The target is the bacterial enzyme NADPH-dependent 7-cyano-7-deazaguanine reductase.

Target sequence: MSQSPIQNPTSDPNAQSVQETSESKYGERQIAEGTLITFPNPRVGRRYDIHITLPEFTCKCPFSGYPDFATIHLTYVPDQRVVELKALKLYINSYRDRYISHEESVNQILDDIVAACDPLEITVKGDFLPRGNVHTVIEVHHQK

Starting binder sequence: HMTEYEQRMEFYERIGRQMLRQMEYEGIDDEDEAYEMIRNLADHFGGGEEQFNFLKRYWRRARQ

Every structure here is computed rather than measured, and every verdict on binding is a prediction drawn from the modelled interface.

## Phe45 to isoleucine

What does F45I do in the binder's second helix? It is predicted to destabilize the complex relative to the starting design, our first reference. Phe45 rests against the target's Phe69 and a loop made of Leu129, Pro130 and Arg131. With isoleucine, the model cannot place the binder reliably. The shorter, branched side chain may be unable to cover the same surface as the ring.

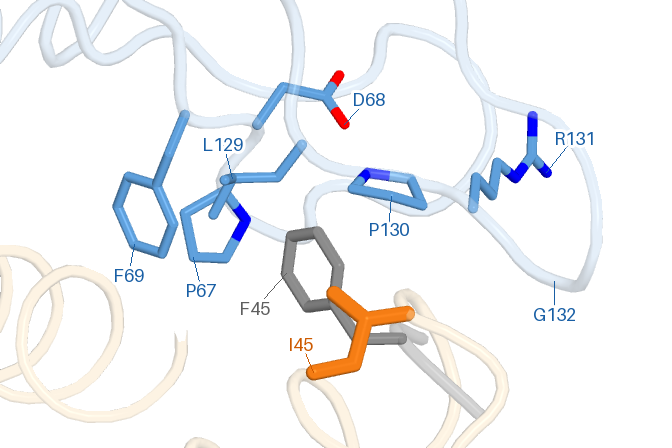
F45I beside target residues Phe69, Leu129, Pro130 and Arg131, with the old side chain in gray, the new one in orange and the target's residues in blue. In every panel, a dashed line is a polar contact in that particular model; the discussion ignores those that don't recur across predictions.

## Gln22 to glutamate

How does Q22E fare in the first helix? The mutant scores below the reference, and its position on the target is uncertain. Gln22 lies against the target's Pro67 and hydrogen-bonds to both the backbone and side chain of Arg96. Glutamate has nearly the same shape, but its side chain cannot donate a hydrogen bond, which may be what this site needs.

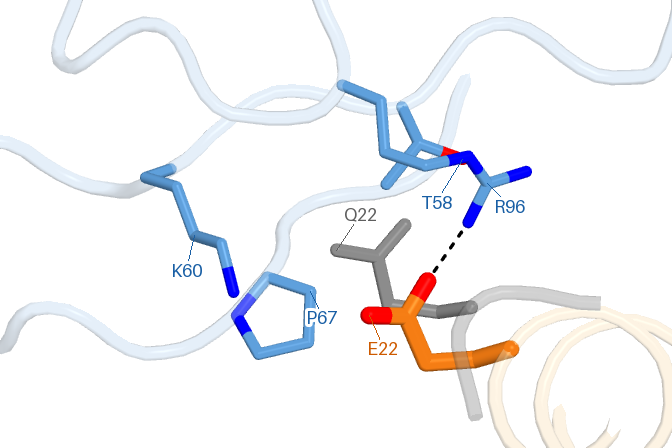
Q22E with the target's Thr58, Lys60, Pro67 and Arg96.

## Ile15 to glutamine

What if I15Q makes the first helix more polar? The design becomes less likely to bind, by the model. Ile15 only grazes the target's Phe69 and Leu129, and the mutant has no dependable bound arrangement, so the contacts explain little. An amide may be a poor match for these hydrophobic neighbours.

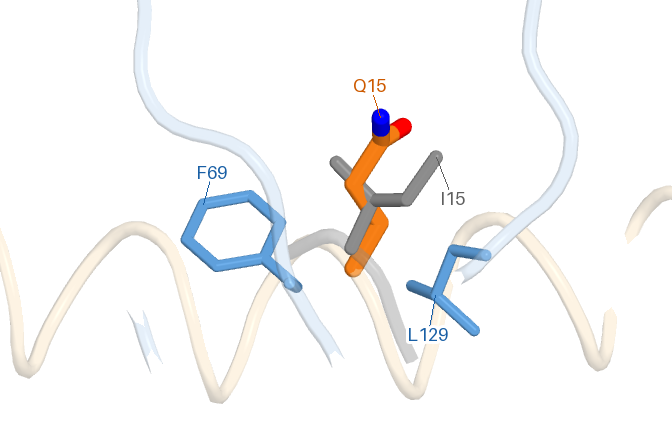
The I15Q mutant laid onto the reference's pose, near target residues Phe69 and Leu129.

## Tyr25 to lysine

What comes of trading a ring for a positive charge with Y25K? The modelled interaction gets weaker. Tyr25 leans on the target's helical residues Arg96 and Asp97 and hydrogen-bonds to the aspartate. Lysine could in principle pair with that acid, but no convincing complex emerges. Losing the flat ring and bringing a like charge toward the arginine could both contribute.

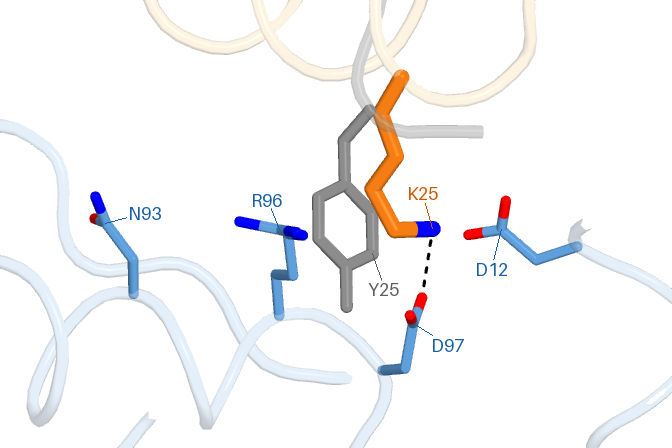
Y25K among target residues Asp12, Asn93, Arg96 and Asp97.

## Glu26 to lysine

How does the binder respond to the charge reversal E26K? This swap is predicted to be deleterious. Glu26, on the first helix, forms a salt bridge with the target's Lys60. The mutant's contacts cannot be read with confidence, but a lysine here would presumably turn that attraction into repulsion.

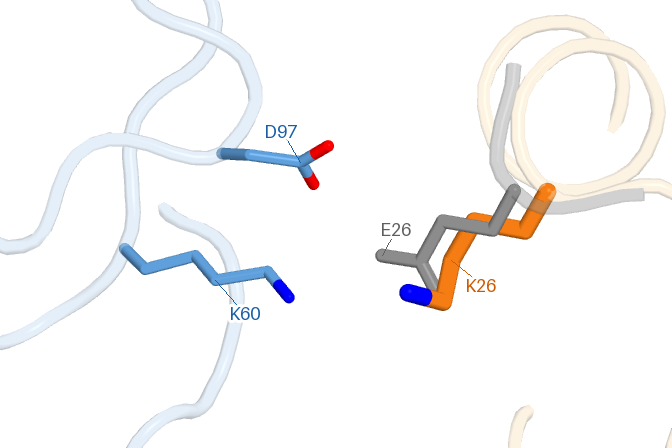
E26K with the target's Lys60 and Asp97.

## Asn40 to leucine

What happens when N40L puts a hydrophobic side chain on the second helix? The mutant scores below the starting design, which remains the reference. Asn40 sits against the target's Tyr66, whereas the leucine version finds no clear docking position. Tyrosine offers a hydroxyl as well as a ring, so a small polar partner may suit it at this spot.

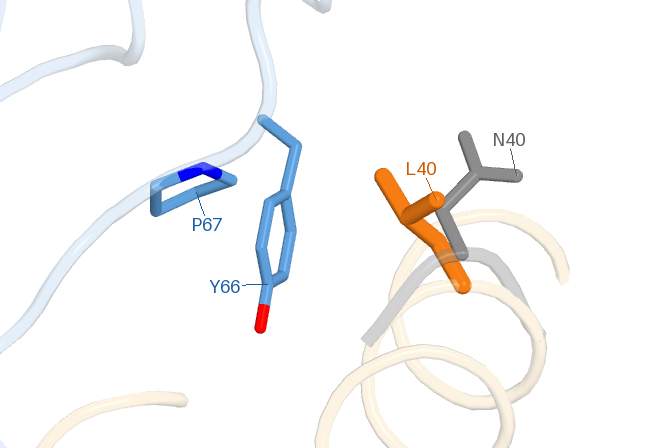
N40L next to target residues Tyr66 and Pro67.

## Phe11 to isoleucine

Where does F11I, in the first helix, leave the design? It is more likely to bind, by the model, and becomes the new reference. Phe11 contacts the target's Leu129 and Pro130, while the smaller Ile11 keeps only the proline.

Other contacts shift too. The binder's Ile15 settles against target Phe69, and the backbone of binder Phe45 gains a hydrogen bond to that of target Gly132. In exchange, Phe45 leaves the target's Leu129 and Pro130, and binder Leu41 leaves target Phe69. A compact residue at position 11 may let the helices seat more favorably.

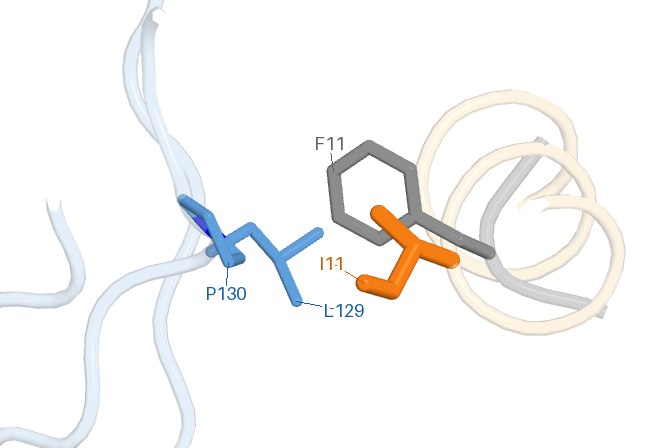
F11I beside the target's Leu129 and Pro130.

## Arg14 to glutamate

With Ile11 carried forward, does the charge reversal R14E matter? It is predicted to be neutral, and the reference keeps its arginine. Either side chain reaches from the first helix to the target's Leu129, suggesting that the contact depends on the hydrocarbon stem more than the charged tip. Binder Ile15 loses touch with target Phe69, as does binder Gln18 with target Glu56, at no evident net cost.

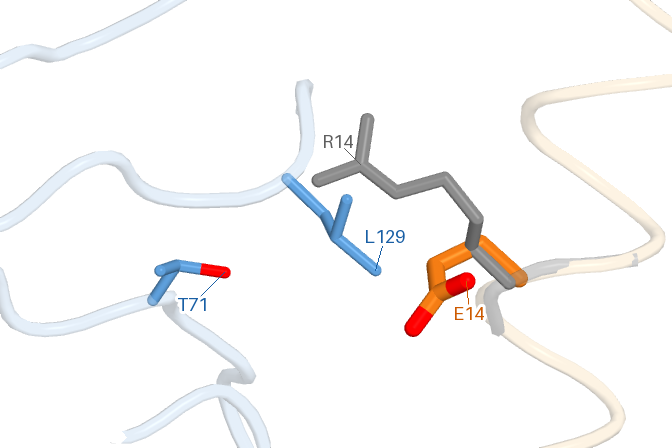
R14E with target residues Thr71 and Leu129.

## Phe45 to alanine

What is the effect of trimming a ring to a methyl group with F45A? The modelled interaction gets weaker. In the current reference, Phe45 presses against the target's Phe69 and Arg131 and makes the backbone hydrogen bond to Gly132. Alanine merely skims that loop. The binder's neighbouring His44 also loses its contact with target Tyr66 and its hydrogen bond to the backbone of target Pro67. Together with the isoleucine result, this suggests that position 45 needs a large, flat side chain.

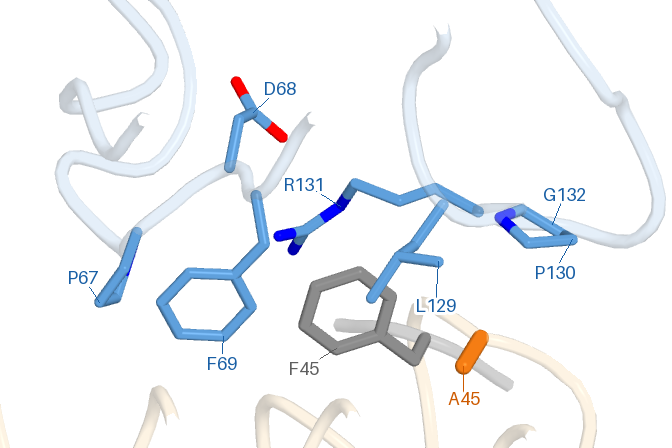
F45A with the target's Pro67 to Phe69 and Leu129 to Gly132.

## Ile11 to glutamine

How does the polar swap I11Q compare with the reference? It scores below it. Ile11 nestles against the target's Pro130, which glutamine hardly reaches. The backbone bond from binder Phe45 to target Gly132 disappears, along with the contact from binder Gln22 to target Pro67. A new hydrogen bond between binder His44 and target Arg131 apparently does not compensate. The proline's nonpolar ring probably prefers a nonpolar partner.

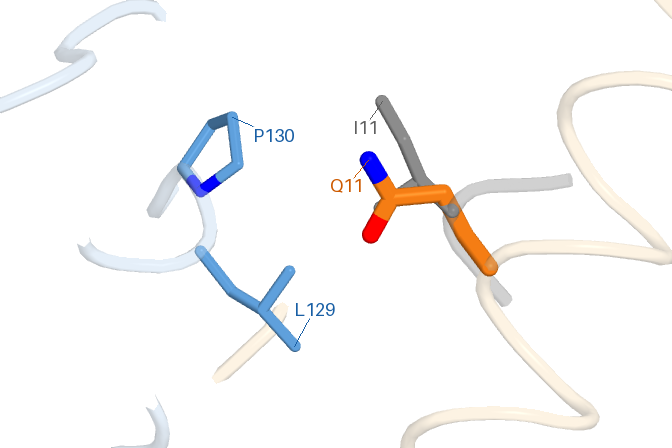
I11Q near target residues Leu129 and Pro130.

## Gln18 to glutamate

What does Q18E bring to the middle of the first helix? The swap is predicted to destabilize the complex. Gln18 lies against the target's Glu56 and Phe69. Glutamate instead meets the target's Pro67 and Phe69 and forms a salt bridge with Arg96, while binder Gln22 loses its own contact with that proline. The new ion pair may not repay the cost of partly burying a charge in a site bordered by another acid.

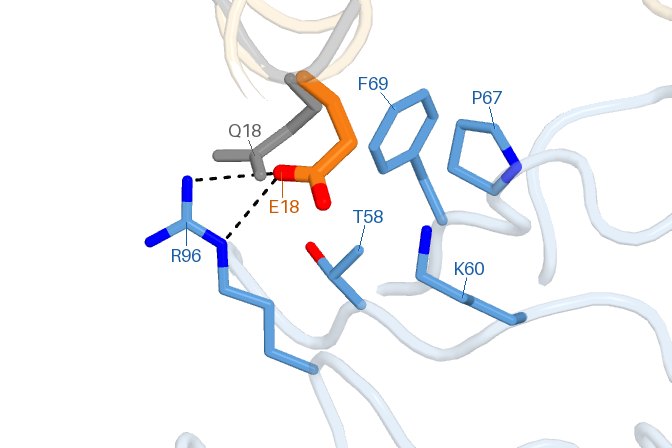
Q18E with the old binder laid onto the new pose, showing target residues Thr58, Lys60, Pro67, Phe69 and Arg96.

## Ile11 to methionine

What about a longer hydrophobic side chain, as in I11M? This mutant is less likely to bind, by the model. Methionine keeps isoleucine's contact with the target's Pro130 and adds Leu129, which binder Phe45 now touches as well. Added contacts alone do not explain the result. Phenylalanine at position 11 also reaches that leucine and also trails isoleucine, so a compact, branched shape may matter more than reach.

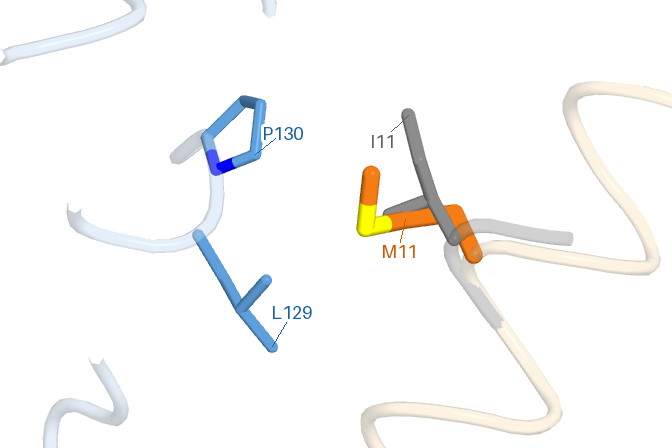
I11M alongside the target's Leu129 and Pro130.

## Ile15 to arginine

Which way does I15R move the prediction? The modelled interaction gets weaker. Ile15 now sits against the target's Phe69 and Leu129. Arginine keeps the leucine contact and hydrogen-bonds to the backbone of target Pro130, but gives up the phenylalanine. Elsewhere, binder Gln18 gains a hydrogen bond to the backbone of target Phe57, and binder Arg21 comes close to the like-charged target Arg96. As with glutamine here, a polar group seems a poor substitute for hydrophobic packing.

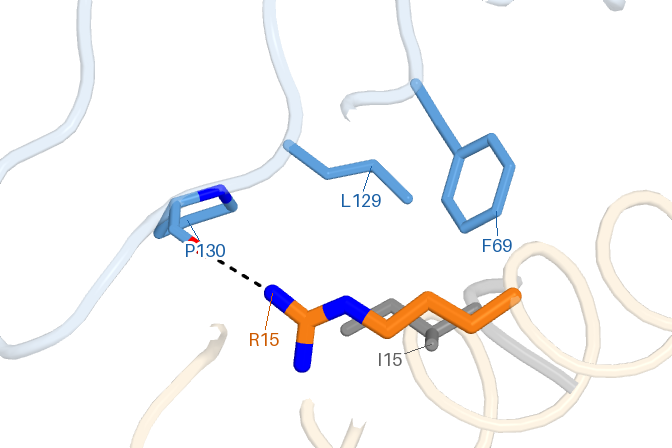
I15R with target residues Phe69, Leu129 and Pro130.

## Gln18 to methionine

Does removing an amide through Q18M change things? The mutant scores about level with the reference and is not carried forward. Methionine touches the target's Glu56 and Phe69 just as glutamine does. Binder Gln22 loses its contact with target Pro67 and a hydrogen bond to target Arg96, which binder Arg21 now approaches. Given the glutamate result, position 18 appears to accept an uncharged chain of about this length, polar or not.

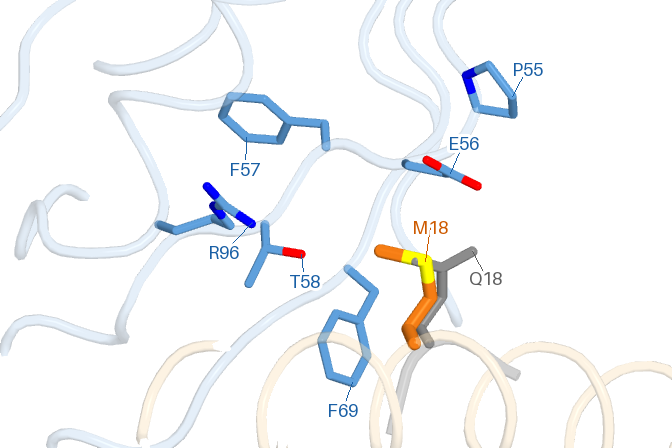
Q18M amid the target's Pro55 to Thr58, Phe69 and Arg96.

## Met19 to leucine

How does the conservative swap M19L play out in the first helix? It is predicted to be deleterious. Both side chains make only glancing contact with the target's Phe69, so the interface offers no clear explanation. Leucine's branching might fit less well within the binder itself.

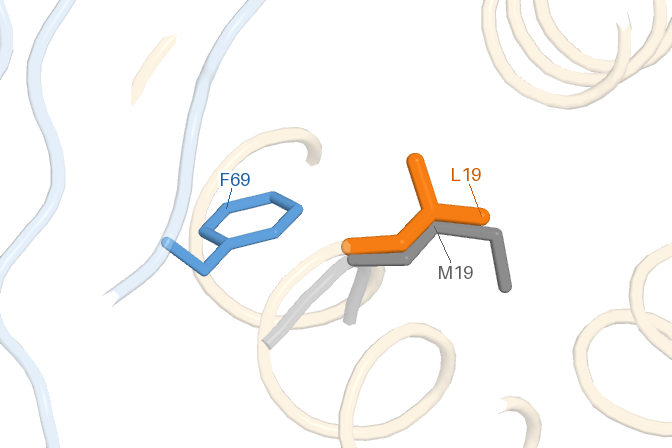
M19L near the target's Phe69.

## His44 to methionine

What follows from H44M in the second helix? The modelled interaction is essentially unchanged, and histidine stays in the reference. His44 touches the target's Cys61, Tyr66 and Arg131, and hydrogen-bonds to Asp68 and the backbone of Pro67. Methionine simply rests against that aspartate and arginine.

Meanwhile, target Tyr66 gains a hydrogen bond from binder Glu36 and a contact from binder Met37. Binder Gln22 reaches target Thr58, though binder Leu41 leaves target Pro67. These gains and losses plausibly cancel.

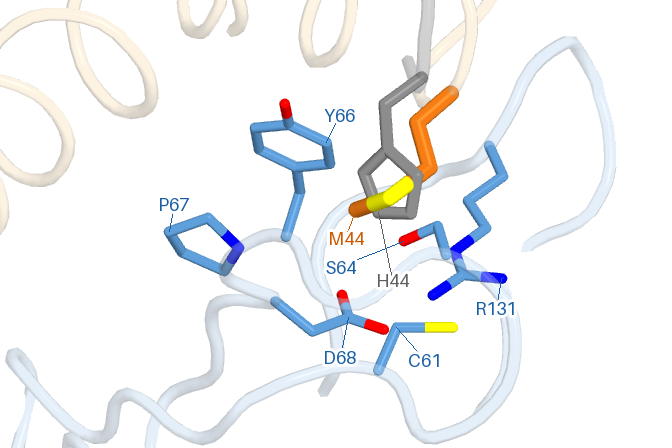
H44M with target residues Cys61, Ser64, Tyr66, Pro67, Asp68 and Arg131.

## Met37 to phenylalanine

What happens when M37F places a ring on the second helix? The mutant scores far above the reference and replaces it. Met37 only brushes the target's Pro67, whereas Phe37 lies against both Tyr66 and Pro67. The binder's Leu41 also gains contact with that tyrosine. Aromatic rings pair well with tyrosine and proline, and this one probably covers a surface that flexible methionine leaves underused.

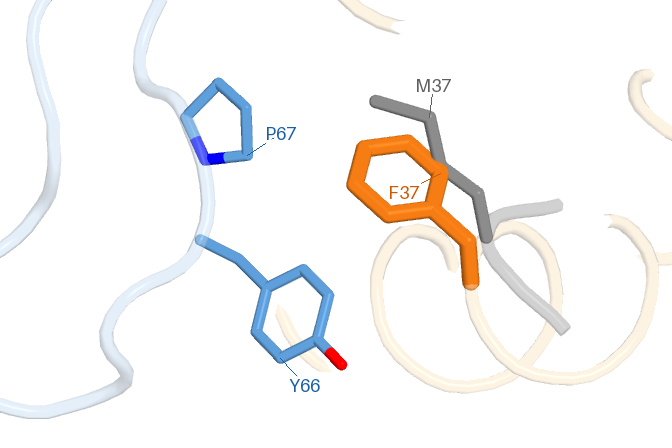
M37F beside the target's Tyr66 and Pro67.

## What this target wants from a binder

The best design overall carries F11I and M37F. By the model, it is far more likely to bind than the starting design, and its interface is predicted with confidence.

Final binder sequence: HMTEYEQRMEIYERIGRQMLRQMEYEGIDDEDEAYEFIRNLADHFGGGEEQFNFLKRYWRRARQ

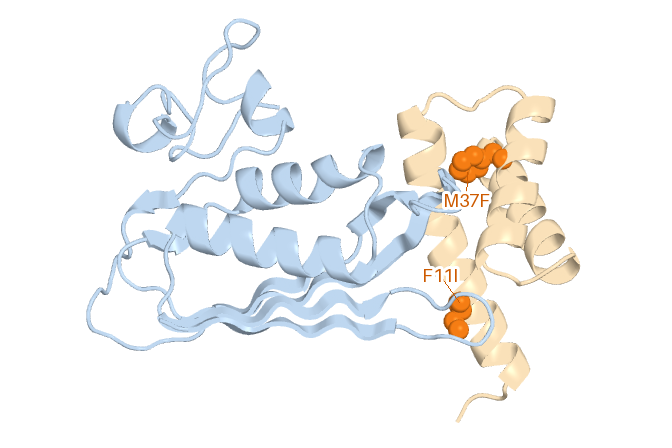
The whole final complex, with the target in pale blue, the binder in pale orange and the side chains changed by F11I and M37F as orange spheres.

On the binder's second helix, the predictions favor aromatic rings: Phe37 against the target's Tyr66 and Pro67, and Phe45 against its Phe69 and Arg131, with a backbone hydrogen bond to Gly132. On the first helix they favor compact hydrophobic residues, with Ile11 on the target's Pro130 and Ile15 on its Phe69 and Leu129.

Around these, the predictions favor closely matched polar partners. Binder Gln22 hydrogen-bonds to the backbone of target Arg96, Tyr25 to target Asp97, and Asn40 to target Tyr66, while Glu26 pairs with target Lys60. The binder's Arg21 and Leu41 also make contact, but neither is varied here. There is some freedom at binder position 14, which tolerates glutamate, and at 18 and 44, which tolerate methionine.

In the binder, the model advises against shrinking Phe45, putting polar side chains at 11 or 15, or using a longer hydrophobic one at 11. It also disfavors glutamate at 18 or 22, lysine at 25 or 26, and leucine at 19 or 40. An extra salt bridge or hydrogen bond is no guarantee of stronger predicted binding, especially when it displaces existing packing.